The target was a bacterial protein containing a DUF4176 domain. Its binding site consisted of a helix near the C-terminus, the tail that follows it, and a neighbouring loop.

Target sequence: MKEVYFPELSDKIVLIYLSNRTSEETVVLENASFQIQGDKTFLVGRIAEGTTPNDWASGVSTAISWDSIEQYLVFDSLQEYMDRIARSYTGENFN

The starting design was a 93-residue minibinder: SEEAKFKIYKKFFQLLLEKKRKKEPLEGLSLDQQVSIFIVGMKYFAEEALEQKKKNPKLFEELKEIFKEYIEVLKEQGDENAEKIEKVYKEIQ

On the target, the site helix ran from Leu78 to Thr90 and the loop from Glu49 to Asp55. The binder's first helix and the loop after it lay against the target helix and tail, while its second helix reached both the target helix and the target loop. All structures and binding outcomes here were computed, and none were measured. Each variant was made from and compared with the reference, meaning the best design so far, which was initially the starting design.

Next to the reference, the variant with isoleucine in place of Leu15 was predicted to bind the target about equally well. In the binder's first helix, leucine had only grazed target Tyr89, whereas isoleucine rested against target Thr90. Binder Lys11 also gained a hydrogen bond to the backbone of that threonine. These small shifts brought no clear advantage, and Leu15 stayed.

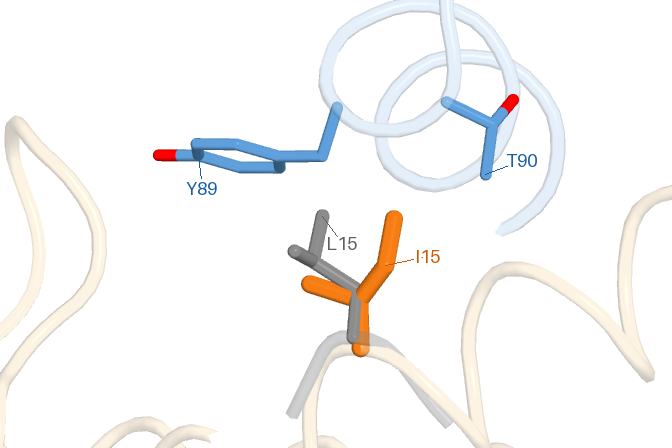
Isoleucine (orange) in place of binder Leu15 (gray), with target Tyr89 and Thr90 (blue). These views use one predicted model apiece and draw its polar contacts as dashes; some don't hold up in repeat predictions, and the text doesn't count them.

According to the prediction, leucine in place of Ile8 together with asparagine in place of Phe12 made the binder far worse at holding the target. In the first helix, Ile8 had touched target Ala86 and Glu92, and Phe12 had sat among target Ile85, Ala86, Tyr89 and Thr90. The variant could not be placed reliably, so its contacts were unknown. A small polar amide probably suited that largely hydrophobic patch poorly, but the two mutations were not separated. Neither was kept.

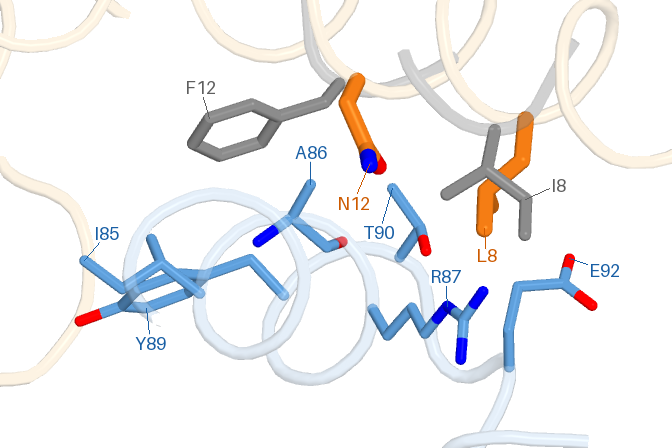
Leucine and asparagine in place of binder Ile8 and Phe12, laid onto the earlier pose, with target Ile85, Ala86, Tyr89, Thr90 and Glu92.

Valine was tried in place of Phe12, and modelled binding dropped sharply. Again no dependable bound structure emerged, and the reference stood. This time the loss could be assigned to position 12 alone. Valine is hydrophobic, but it was probably too short to span the target surface from Ile85 to Thr90 as the ring had, and it is also less favourable in a helix.

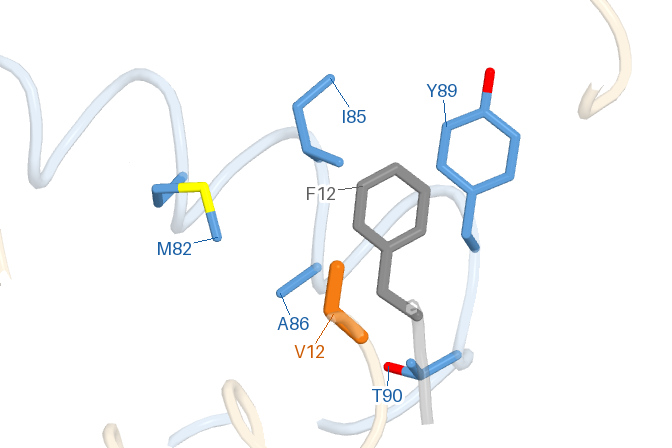
Valine in place of binder Phe12, with target Met82, Ile85, Ala86, Tyr89 and Thr90.

Compared with the reference, the variant with glutamate in place of Gly28 bound about equally well in the prediction. This glycine, in the loop after the binder's first helix, had brushed target Glu24 and Tyr89. Glutamate made a backbone hydrogen bond to target Tyr89, and binder Lys11 gained packing against target Glu92. The acidic side chain itself appeared to add little, and it was not carried forward.

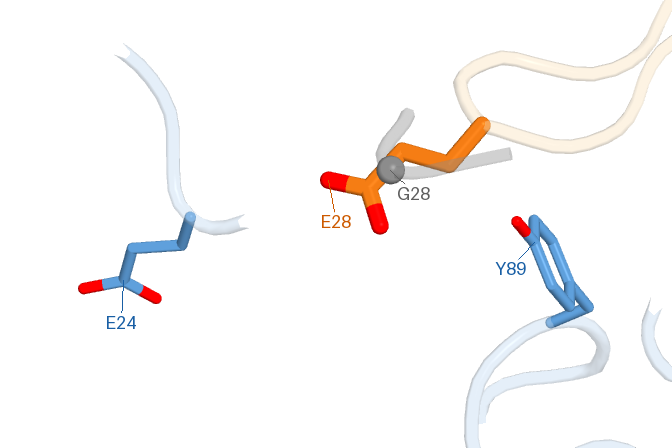
Glutamate in place of binder Gly28, with target Glu24 and Tyr89.

By the prediction, serines in place of Asp32 and Asn81 made the binder no better or worse at holding the target. In the second helix, Ser32 kept the aspartate's contact with target Pro53 but lost the one with Asn54. In the fourth helix, Ser81 gave up the asparagine's hydrogen bond to that same target residue. These contacts with Asn54 therefore seemed dispensable. The reference was unchanged.

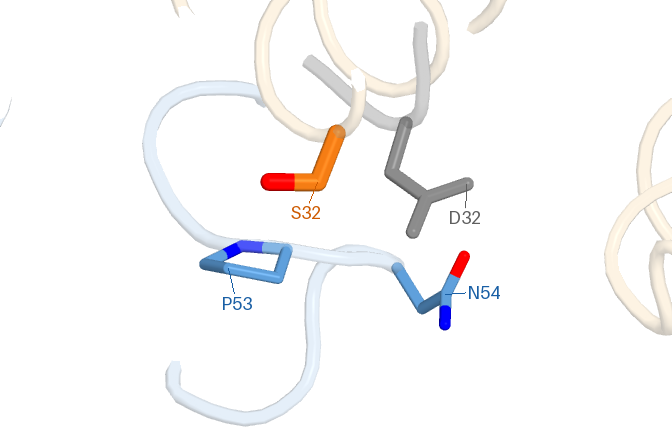
Serine in place of binder Asp32, with target Pro53 and Asn54.

Valine in place of Ile8 was tried with glutamate in place of Asp32, and modelled binding rose. Val8 kept the contacts with target Ala86 and Glu92 and added Arg87 and Phe94. Binder Ala4 also met target Phe94, and binder Lys11 packed against target Glu92, suggesting that the smaller side chain let the target's tail settle closer. Glu32 still lay against target Pro53 and Asn54, now with a hydrogen bond between its backbone and that of Asn54. Either mutation could have been responsible, and both entered the new reference.

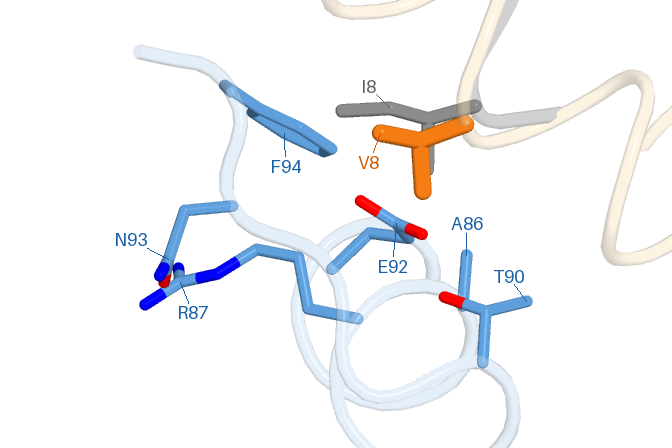
Valine in place of binder Ile8, with target Ala86, Arg87, Glu92 and Phe94.

Next to this reference, the variant with aspartate in place of Val8 and asparagine in place of Gly28 was predicted to bind worse. Val8 had packed between the target's helix and tail, and Gly28 had made a backbone hydrogen bond to target Glu24. The new complex was too uncertain for contacts to be read. A negative charge beside target Ala86 and Glu92 was a plausible cause, although the loop mutation could have contributed. Both were dropped.

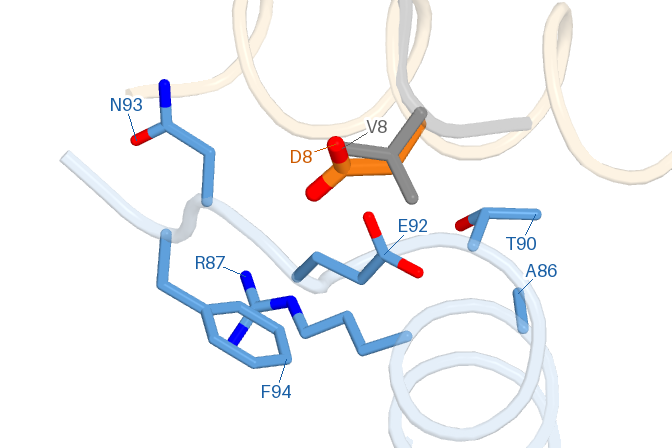
Aspartate in place of binder Val8, with target Ala86, Arg87, Glu92 and Phe94.

According to the prediction, arginine in place of Lys11 left the binder's hold on the target about the same. From the first helix, arginine kept the salt bridge and packing with target Glu92, while losing the contact with target Thr90. Either positive side chain appeared able to pair with the glutamate, and lysine remained.

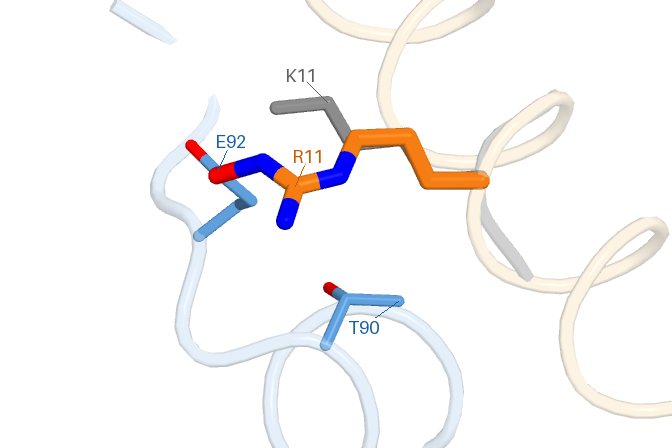
Arginine in place of binder Lys11, with target Thr90 and Glu92.

Leucine was tried in place of Gln33, and binding rose in the model. The glutamine, in the second helix, had only skimmed the target loop from Gly50 to Pro53. Leucine packed against target Thr51 and Thr52. Threonine carries a methyl group as well as a hydroxyl, so this polar-looking loop probably offered a useful nonpolar surface. The variant became the reference.

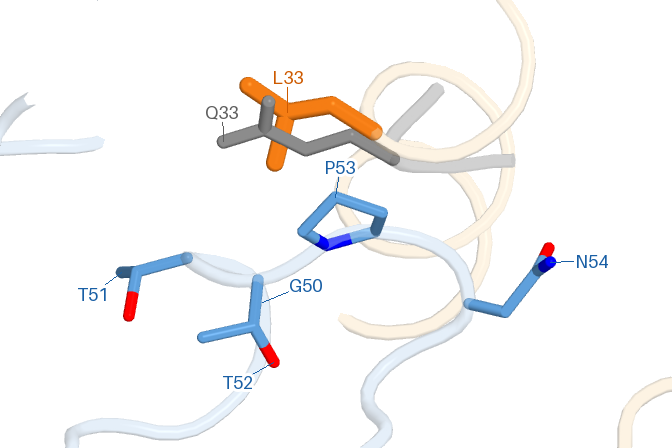
Leucine in place of binder Gln33, with the target loop from Gly50 to Asn54.

Against that reference, the variant with arginine in place of Lys5 and leucine in place of Gly41 was predicted to bind better. In the first helix, Lys5 had rested on target Phe94, whereas Arg5 lay along target Gln79 and Asp83 and formed a salt bridge with the latter. In the second helix, Leu41 packed against target Met82, which glycine had scarcely reached, and Ile37 gained contact with target Ile85. Binder Tyr9 lost its contacts with target Ala86 and the Asp83 backbone, and binder Ser36 its packing against target Asp55. Charge pairing, filling a hydrophobic gap and removing a glycine from a helix could each have helped. Both mutations were carried forward, their separate contributions unknown.

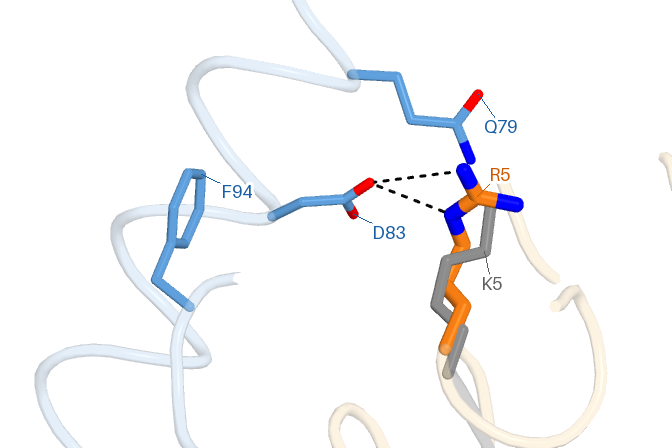
Arginine in place of binder Lys5, with target Gln79, Asp83 and Phe94.

In the prediction, isoleucine in place of Phe12 and valine in place of Tyr44 made the binder far worse at holding the target. Ile12 reached target Ala86 and Thr90 but no longer Ile85 or Tyr89. Val44, in the second helix, still touched target Gln79 but lost the hydrogen bond to its backbone and the contact with Met82. Binder Ile37 came away from target Met82 and Ile85, and binder Arg5 from Gln79, although binder Val40 picked up target Leu78. Removing both rings appeared to loosen the hydrophobic centre of the interface, and the variant was set aside.

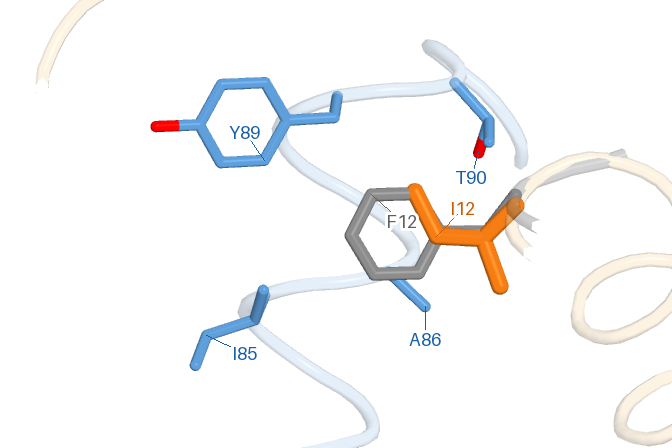
Isoleucine in place of binder Phe12, with target Ile85, Ala86, Tyr89 and Thr90.

Tyrosine was tried in place of Asn56, and computed binding dropped. Neither residue at this binder loop position made steady contact with the target, so the contacts did not explain the result. An effect on the binder's own fold was possible. Asn56 was retained.

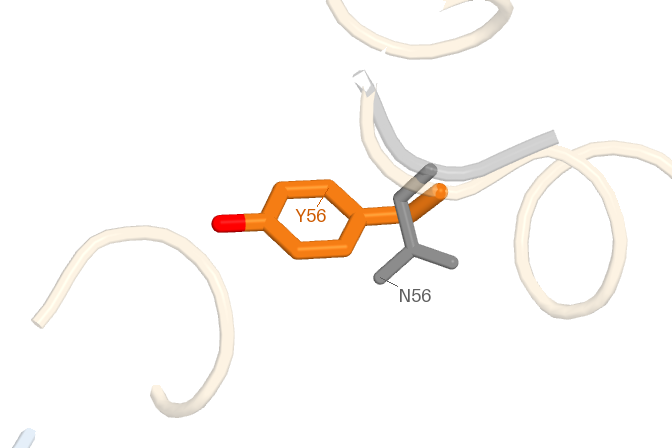
Tyrosine in place of binder Asn56, with no target residue near enough to be drawn.

Next to the reference, the variant with alanine in place of Glu32 was predicted to bind about equally well. Alanine lost the packing against target Asn54 but kept the backbone hydrogen bond to it, along with the contact with target Pro53. A bond between backbones needs no long side chain, which may explain the tolerance. Glu32 stayed in the reference.

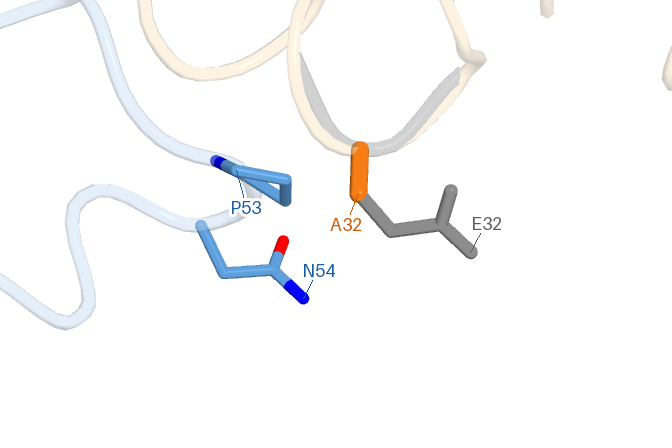
Alanine in place of binder Glu32, with target Pro53 and Asn54.

According to the model, arginine in place of Tyr9 made the binder no better or worse at holding the target. This first-helix tyrosine had hydrogen-bonded to target Gln79 and Asp83. Arginine kept a bond to Gln79 and formed a salt bridge with Asp83, but binder Arg5 lost its own bridge to Asp83 and its packing against Gln79. Binder Tyr44 also lost contact with target Met82. One arginine seemed simply to take over from the other, and Tyr9 was kept.

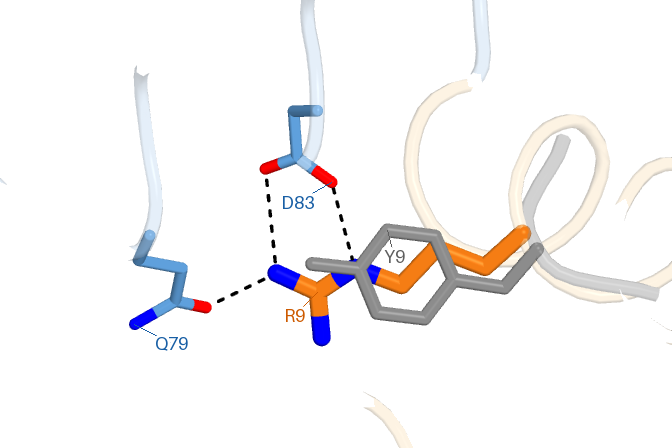
Arginine in place of binder Tyr9, with target Gln79 and Asp83.

Asparagine was tried in place of Glu27, and modelled binding held steady. Both residues hydrogen-bonded to target Tyr89 through the backbone of the binder loop, so the side chain's charge and length probably mattered little. The reference did not change.

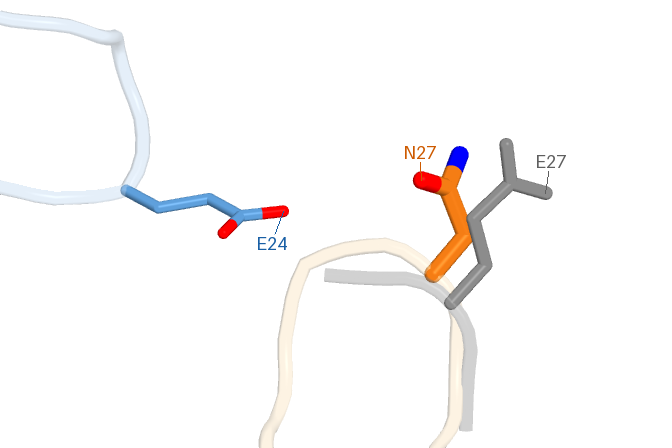
Asparagine in place of binder Glu27, with target Glu24.

Compared with the reference, the variant with alanine in place of Val40 and valine in place of Leu41 was predicted to bind far worse. In the second helix, Ala40 kept contact with target Glu49 but lost Met82, which the shorter Val41 still touched. Binder Tyr44 lost its hydrogen bond to target Gln79, and binder Arg5 and Val8 lost packing against target Asp83 and Arg87, respectively. New contacts from binder Tyr9 and Lys43 evidently did not compensate. Thinner hydrophobic cover around target Met82 was a likely cause, though neither mutation was tested alone, and neither was kept.

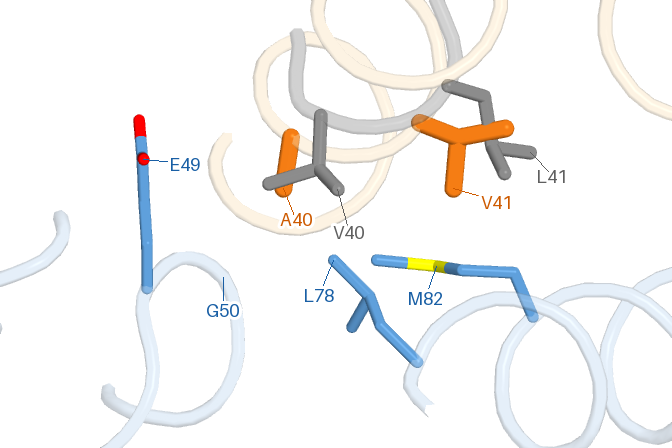
Alanine and valine in place of binder Val40 and Leu41, with target Glu49, Gly50, Leu78 and Met82.

By the prediction, proline in place of Gly28 and tyrosine in place of Leu33 made the binder far worse at holding the target. Gly28 had lightly touched target Tyr89, whereas proline lay against target Glu24. Tyr33 kept the contacts with target Thr51 and Thr52, adding Pro53 and a hydrogen bond to the Thr51 backbone. Binder Tyr9 regained target Ala86, while binder Ile37 lost target Ile85. These contacts did not readily explain so large a drop. Proline may have strained the binder loop, or the bulky tyrosine may have shifted the second helix. Both were discarded.

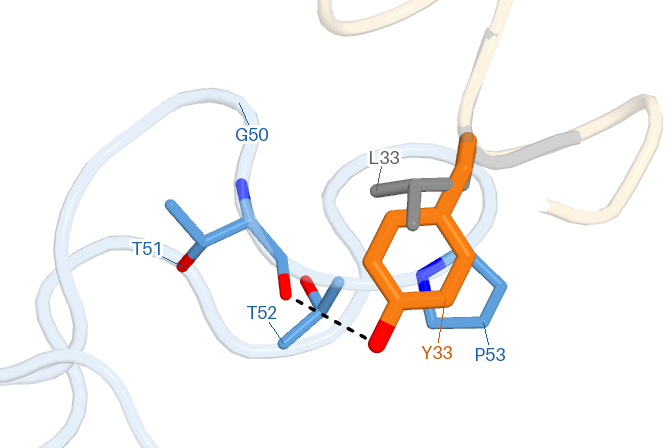
Tyrosine in place of binder Leu33, with target Gly50, Thr51, Thr52 and Pro53.

The best design overall carried arginine in place of Lys5, valine in place of Ile8, glutamate in place of Asp32, and leucines in place of Gln33 and Gly41. It was predicted to bind far better than the starting design, and its interface was modelled with confidence.

Final sequence: SEEARFKVYKKFFQLLLEKKRKKEPLEGLSLELQVSIFIVLMKYFAEEALEQKKKNPKLFEELKEIFKEYIEVLKEQGDENAEKIEKVYKEIQ

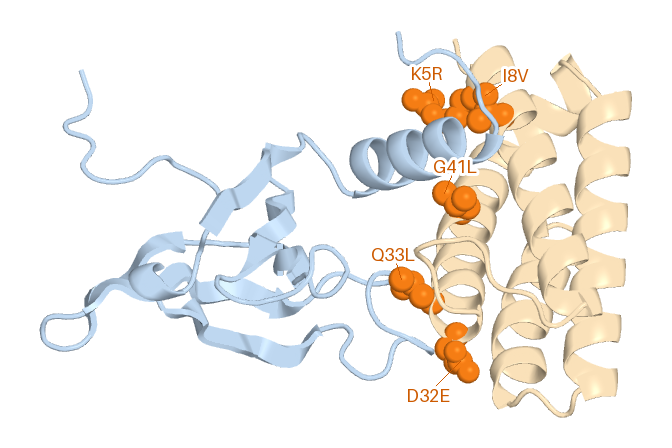
The final complex, with the target in pale blue, the binder in pale orange and the side chains that differ from the start as orange spheres.

Taken together, the predictions favoured generous hydrophobic cover of the target helix. The clearest case was phenylalanine at binder position 12, against target Ile85, Ala86, Tyr89 and Thr90. Binder Ile37, Val40, Leu41 and Tyr44 surrounded target Met82, although the evidence for that cluster came from paired mutations. On either side, the favoured residues were a small hydrophobic one at position 8, beside the target's tail, and leucine at position 33, against target Thr51 and Thr52.

Around this centre, the favoured design set positive side chains at positions 5, 11 and 43 against target Asp83, Glu92 and Glu49, respectively, and a second arginine near Asp83 added nothing. Binder positions 27 and 32 hydrogen-bonded through their backbones and tolerated the side chains tried. The predictions argued against shrinking binder Phe12 and against tyrosine at position 56. Less certainly, because these mutations came in pairs, they also disfavoured smaller side chains at positions 40, 41 and 44, aspartate at 8, proline at 28 and tyrosine at 33.